# Design review: a nanobody against a gelsolin-like domain

This site asks a binder to handle two kinds of surface at once. One is helical, with a leucine set among glutamates and glutamines. The other is a strand edge, where backbone groups lie beside both greasy and charged side chains. Covering either means repaying polar groups for the water they lose.

The target is a gelsolin-like domain-containing protein from birds (Neognathae), possibly a single domain of it: MDLSEVARSCPFNQSLLCPDDCFVLDTGAGGKVYVWKGRKANEQERQAALSVAEQTISRMGYSPHTQVEILPQGRETPLFKQFFSSWK

The starting binder is a 115-residue nanobody: QVQLVESGGGLVQAGGSLRLSCAASGFTSSDYYAAWYRQAPGKEREWVAAIDSDGGDTKYADSVKGRFTISRDNAKNTVYLQMNSLKPEDTAVYYCYVELGFAYWGQGTQVTVSA

This is the structural model for those sequences.
Amino acid sequence: MDLSEVARSCPFNQSLLCPDDCFVLDTGAGGKVYVWKGRKANEQERQAALSVAEQTISRMGYSPHTQVEILPQGRETPLFKQFFSSWK
Amino acid sequence: QVQLVESGGGLVQAGGSLRLSCAASGFTSSDYYAAWYRQAPGKEREWVAAIDSDGGDTKYADSVKGRFTISRDNAKNTVYLQMNSLKPEDTAVYYCYVELGFAYWGQGTQVTVSA
Repeated sequence: MDLSEVARSCPFNQSLLCPDDCFVLDTGAGGKVYVWKGRKANEQERQAALSVAEQTISRMGYSPHTQVEILPQGRETPLFKQFFSSWK
Repeated sequence: QVQLVESGGGLVQAGGSLRLSCAASGFTSSDYYAAWYRQAPGKEREWVAAIDSDGGDTKYADSVKGRFTISRDNAKNTVYLQMNSLKPEDTAVYYCYVELGFAYWGQGTQVTVSA
């Protein structure tokens, strides 16, 4: 599974989720797009991530009803965690 | 069902004021991030202002700082945008945006500022 956007300041796996940044995960057609928001992300990073999520839905030709789920750091759901090789 | 209904838009002369309201329904929590966006004809939607769930942390785009004020009334589950010293450049459709698990958008309210 290719993750849609990765902050370059973070290493692989769960560490791709850098507290200073946001992360967008595209789960494919018929799924949802996640926006993970690091606890220290600033407003510009939050807006950029939302924009990337919406642009991804448009560019990939997904349904306009595709849900964008917002996950603050520390409030990740089990379904989101399943896309990572391990979660600690 | 989460619903966001904007109101308070209209036609106003430059230098005037308007107050937009976003009545939120379909949930009981006040633990949500809210923002206003706007989209002028032929332009991309742009962020205007945001308010955190406790109402104490507000942020503004540089183009509206000092003129616009975002606020919320959790008892009424309503988010406001007070727009003062309006300029023709503020002409746009204004959208309410809420994050509560998912991203939600209102249908928008038109603001037109005449010279």

Every structure here is predicted, and every binding verdict is computed from those structures rather than measured. Numbering runs sequentially along each chain and follows no antibody scheme. In each round, a script makes substitutions in the incumbent, the best design so far.

In the starting model, the binder's CDR3 loop lies along the target strand, while CDR1, CDR2 and part of the framework meet the helical surface. Target residues are always labeled as such, and all others belong to the binder.

## CDR2 and the strand edge

Round 1 is K59R+G101S. K59, in CDR2, rests against target E43, and G101, in CDR3, shares a backbone hydrogen bond with target I70. The predicted binding verdict on this pair is much worsened. The variant finds no dependable placement on the target. Arginine keeps the positive charge, which casts some suspicion on the loss of glycine's flexibility, but the two changes cannot be separated.

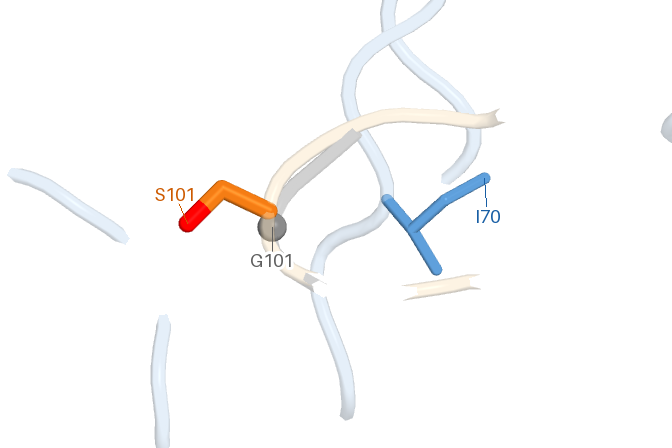
G101S beside target I70, with the old side chain in gray, the new one in orange and target residues in blue. Only one of the repeated predictions is pictured each time, with dashes for its possible hydrogen bonds; only those that persist from model to model count as bonds in the text.

Round 2 is A50I+K59D+F102H. In CDR2, A50 grazes target E43 and K59 leans on it, while F102 in CDR3 lies across target Q67 and E69. Looking at these three together, the computed verdict is strongly unfavorable. No clear binding mode emerges. Aspartate could repel target E43, although added bulk at 50 or a more polar ring at 102 could also be responsible.

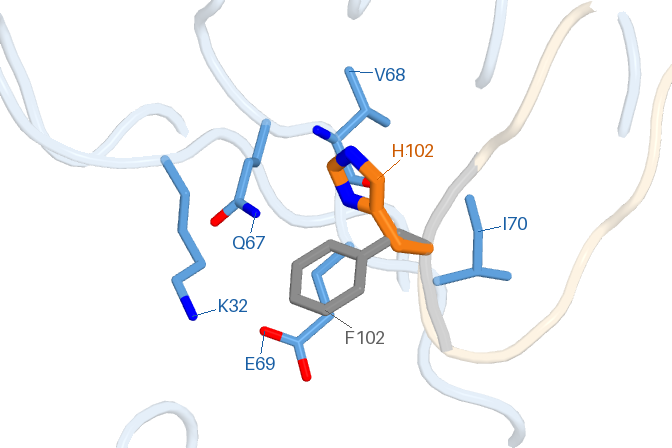
F102H, laid onto the earlier design's pose, with target K32 and Q67 through I70.

Round 3 tries G101H alone, replacing the glycine whose backbone pairs with target I70. In the prediction, it appears to compromise binding. The model cannot place this variant reliably. One possibility is that a side chain here restricts the shapes that the loop can take.

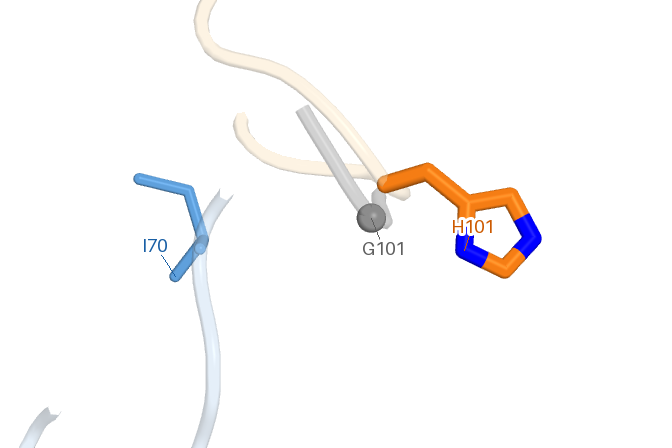
G101H beside target I70.

## CDR3 and its supporting residues

Round 4 is Y97V, at the base of CDR3, where the tyrosine presses on target L50. Under this substitution, predicted affinity goes up, and the variant becomes the incumbent. Valine still reaches target L50. Elsewhere, Y33 gains a hydrogen bond to target Q47, and framework Y37 bonds to both the side chain and backbone of that glutamine. The smaller residue probably lets the binder sit more snugly against the helix.

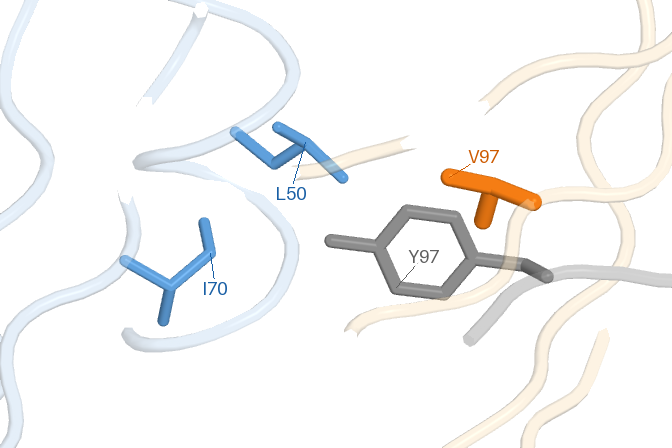
Y97V with target L50 and I70.

Round 5 returns to G101H, now alongside V97, at the backbone link to target I70. Compared with the incumbent, it is predicted to reduce affinity sharply. Histidine keeps the backbone hydrogen bond but finds no partner for its ring. The contacts do not explain so large a loss.

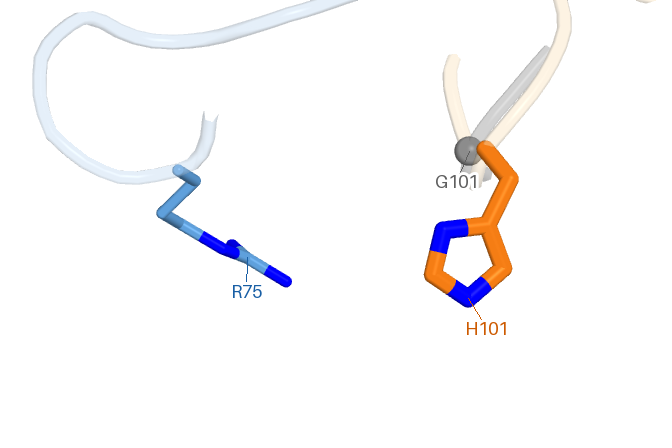
G101H with target R75.

Round 6 is Y33R+G101M+F102V. Y33, in CDR1, hydrogen-bonds to target E43 and Q47, G101 pairs with target I70, and F102 covers target Q67, V68 and E69. Relative to the incumbent, the set makes the modeled interaction far weaker. No trustworthy complex results. Removing both aromatic rings while enlarging the glycine may disturb the helix and strand contacts together.

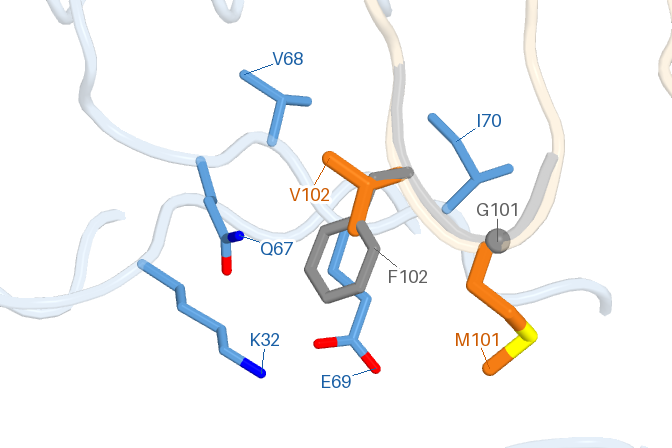
G101M+F102V with target K32 and Q67 through I70.

Round 7, K59N+F102R, replaces the lysine against target E43 and the ring spanning target Q67 to E69. The expected binding verdict is greatly worsened, and the binder's position is left unresolved. Although arginine might seem a match for target E69, it may be a poor replacement for a flat nonpolar surface. Losing the charge at 59 could also contribute.

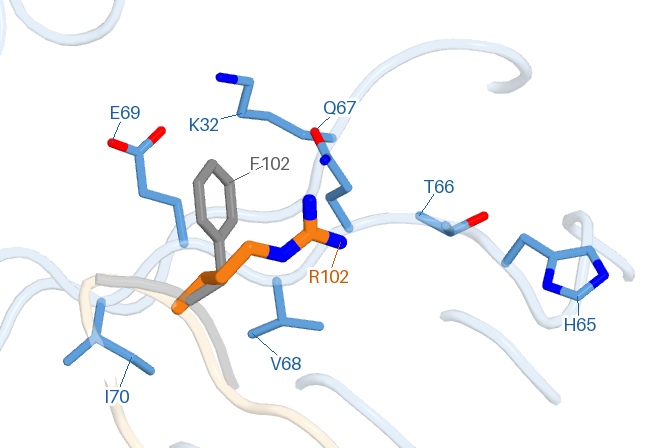
F102R, superimposed on the earlier design's pose, with target K32 and H65 through I70.

Round 8 is A34S, at a CDR1 position with no consistent target contact. Here the predicted verdict is neutral, and the incumbent stays. Serine makes no lasting contact either, so the added hydroxyl seems to be tolerated without contributing.

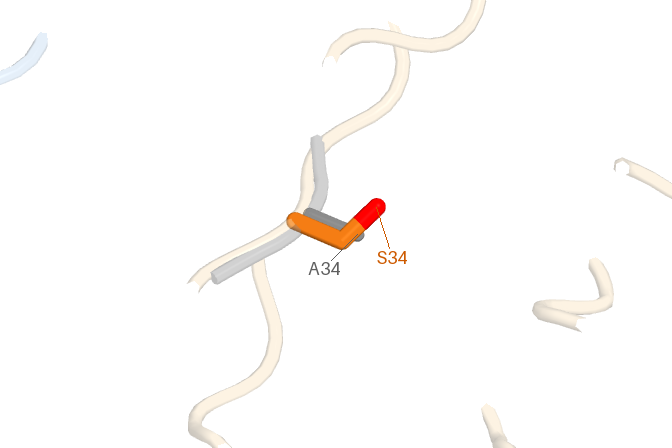
A34S, with no target residue near enough to be drawn.

Round 9, A103S, makes the same chemical change in CDR3, where the alanine nestles against target V68 and pairs with its backbone. By the computation, it appears to compromise binding severely. The variant has no well-defined docking position. Serine can in principle make the same backbone bond, so the likely cost lies in pushing a hydroxyl into a tight, nonpolar spot.

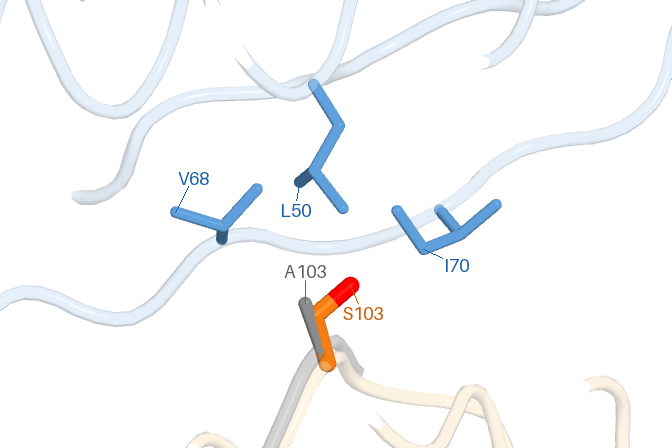
A103S, laid onto the earlier design's pose, with target L50, V68 and I70.

Round 10 is Y33I+G101D+A103N. The outgoing tyrosine bonds to target E43 and Q47, while G101 and A103 pair with the backbones of target I70 and V68, respectively. Under these substitutions, predicted affinity goes down steeply. No credible arrangement is found. A larger polar residue at 103 may repeat the difficulty with serine, but the other changes could matter as much.

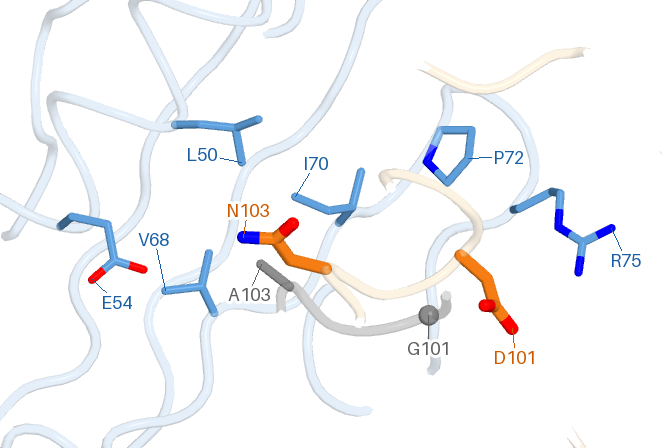
G101D+A103N with target L50, E54, V68, I70, P72 and R75.

## The helical face and the paired strand

Round 11 is Y33F+A35G, both in CDR1. Y33 touches target E43 and hydrogen-bonds to it and to target Q47, which A35 only brushes. Against the incumbent, the pair is predicted to reduce affinity. Neither new residue holds a contact with the target. Phenylalanine keeps the bulk of tyrosine without the bonding hydroxyl, plausibly a poor trade, and glycine may loosen the local structure.

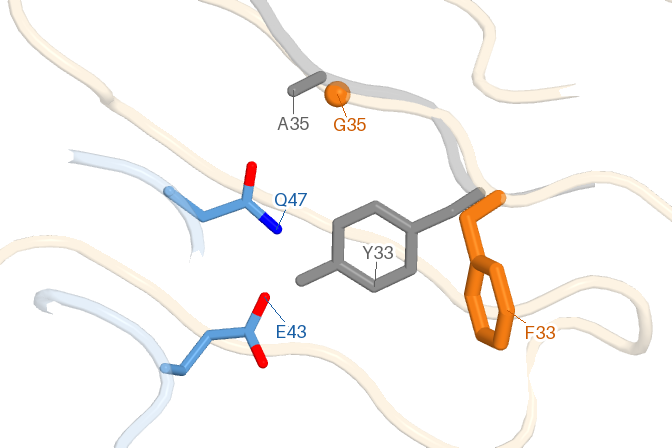
Y33F+A35G with target E43 and Q47.

Round 12, V97I+F102K+A103V, alters the CDR3 residues that meet target L50, target Q67 to E69, and target V68, respectively. It makes the computed interaction much weaker than the incumbent's. The model settles on no reliable orientation. Extra bulk at 97 or 103 could crowd the interface, and lysine gives up the ring at 102.

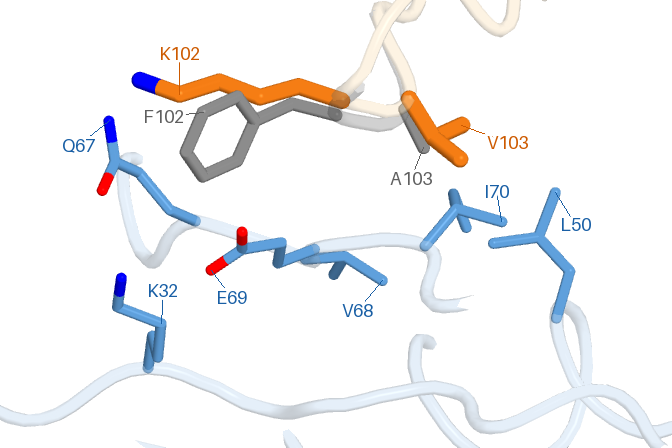
F102K+A103V, placed on the earlier design's pose, with target K32, L50 and Q67 through I70.

Round 13 is G101R+F102M, changing the backbone partner of target I70 and the ring over target Q67 to E69. The modeled binding verdict is markedly worsened. R101 retains the backbone bond, and M102 touches target Q67 and E69 but no longer target V68. A flexible chain may cover the strand less well than a ring, though that modest difference hardly explains the whole drop.

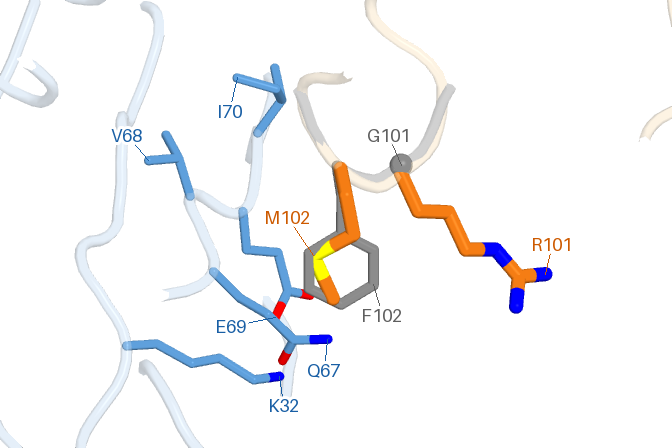
G101R+F102M with target K32 and Q67 through I70.

Round 14 is Y33N+K59H+G101H. Y33 bonds to target E43 and Q47, K59 lies against target E43, and G101 pairs with target I70. Looking at this combination, the predicted verdict is strongly favorable, and all three substitutions pass into the new incumbent.

N33 has no persistent target contact, H59 keeps the contact with target E43, and A50 now sits firmly against that glutamate too. H101 preserves the backbone bond while touching and hydrogen-bonding to target E69. Since G101H alone fares poorly in rounds 3 and 5, the changes at 33 and 59 may reseat the binder in a way that accommodates it. No single substitution can take the credit, but the hydrogen bonds of Y33 are evidently dispensable in this setting.

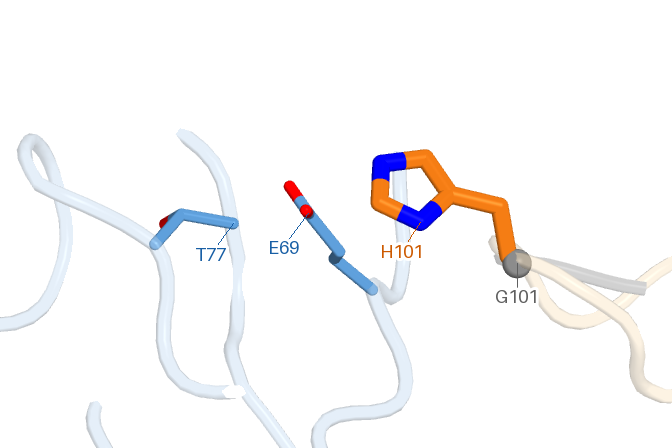
G101H with target E69 and T77.

## CDR3 side chains and the CDR1 flank

Round 15 is E99D+H101M+F102L. E99 forms a salt bridge with target K37 and leans on target I70, H101 bonds to target E69 and I70, and F102 covers target Q67 and E69. In the model, the set appears to compromise binding badly. No convincing complex remains. Aspartate may be too short for the salt bridge, methionine cannot reproduce histidine's side-chain hydrogen bond, and leucine lacks a flat face. Any of these could contribute.

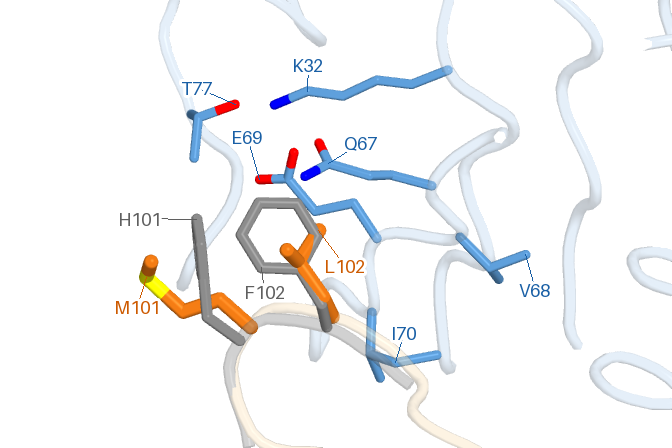
H101M+F102L with target K32, Q67 through I70, and T77.

Round 16 is A35P+V97T+F102Y. A35 skims target Q47, V97 rests on target L50, and F102 meets target Q67 and E69. Under these changes, expected affinity falls a long way. P35 and Y102 keep their predecessors' contacts, but T97 scarcely reaches target L50. A103 picks up that leucine, while packing is lost between Y37 and target Q47, A50 and target E43, and E99 and target I70. Such scattered losses suggest a shift of the whole binding face, perhaps from proline distorting the backbone or from polar threonine beside the leucine.

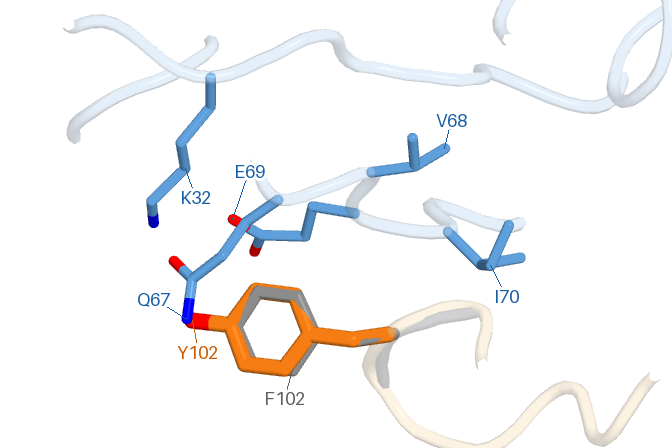
F102Y with target K32 and Q67 through I70.

Round 17 tries F102Q alone, replacing the ring against target Q67 and E69. Compared with the incumbent, it is predicted to reduce affinity. Glutamine touches only target Q67, and neighboring H101 loses both its hydrogen bond and its packing with target E69. The phenyl ring therefore seems to help position the adjacent residue as well as cover the strand.

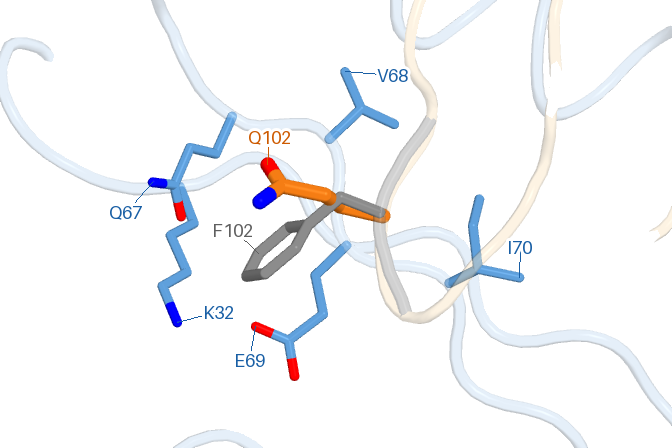
F102Q with target K32 and Q67 through I70.

Round 18 is D31E+H101G. D31, in CDR1, has no regular target partner, while H101 engages target E69 through its ring and target I70 through its backbone. Relative to the incumbent, the pair makes the predicted interaction stronger, and both are kept. E31 also lacks a partner, and G101 retains only the backbone bond. D52, in CDR2, now lies near target E43, a potentially repulsive pairing. These contacts do not account for the gain. Glycine may ease the loop into place, in line with the earlier G101H rounds, but an effect of D31E cannot be excluded.

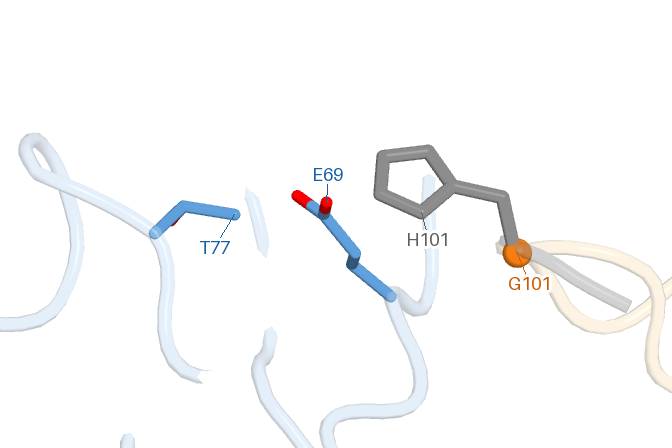
H101G with target E69 and T77.

## The whole interface

The best design overall comes from round 18 and carries D31E+Y33N+K59H+Y97V. It is predicted to bind far better than the starting nanobody, with a well-defined interface.

Its sequence is: QVQLVESGGGLVQAGGSLRLSCAASGFTSSEYNAAWYRQAPGKEREWVAAIDSDGGDTHYADSVKGRFTISRDNAKNTVYLQMNSLKPEDTAVYYCVVELGFAYWGQGTQVTVSA

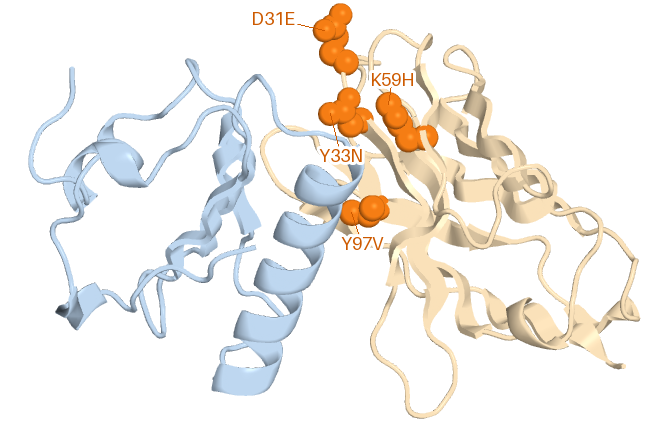
The final complex, with the target in pale blue, the binder in pale orange and side chains that differ from the start as orange spheres.

The predictions favor a CDR3 that pairs with the target strand, through backbone bonds from 101 to target I70 and from 103 to target V68. Glycine is the safest choice at 101, with histidine accommodated only alongside N33 and H59. Position 102 favors phenylalanine across target Q67 to E69, and 103 favors a small, nonpolar alanine. Glutamate at 99 supplies the salt bridge to target K37, although it is never varied alone.

On the helical side, the predictions favor compact, hydrophobic valine at 97 against target L50, with Y37 hydrogen-bonding to target Q47. A50 and H59 cover target E43, though H59 and N33 are supported only as part of a combination. Framework residues, none of them varied, complete the interface: W47 rests on target E43 and Q47, W105 covers target L50 and bonds to target E54, and E44 forms a salt bridge with target R59.

The changes to avoid, on the clearest computed evidence, are a hydroxyl at 103, glutamine in place of the ring at 102, an unaccompanied histidine at 101 and a return to bulky tyrosine at 97. Every combination that replaces F102 also fares poorly. Adding acidic residues near target E43 deserves caution, and the closeness of D52 to that glutamate remains an untested liability.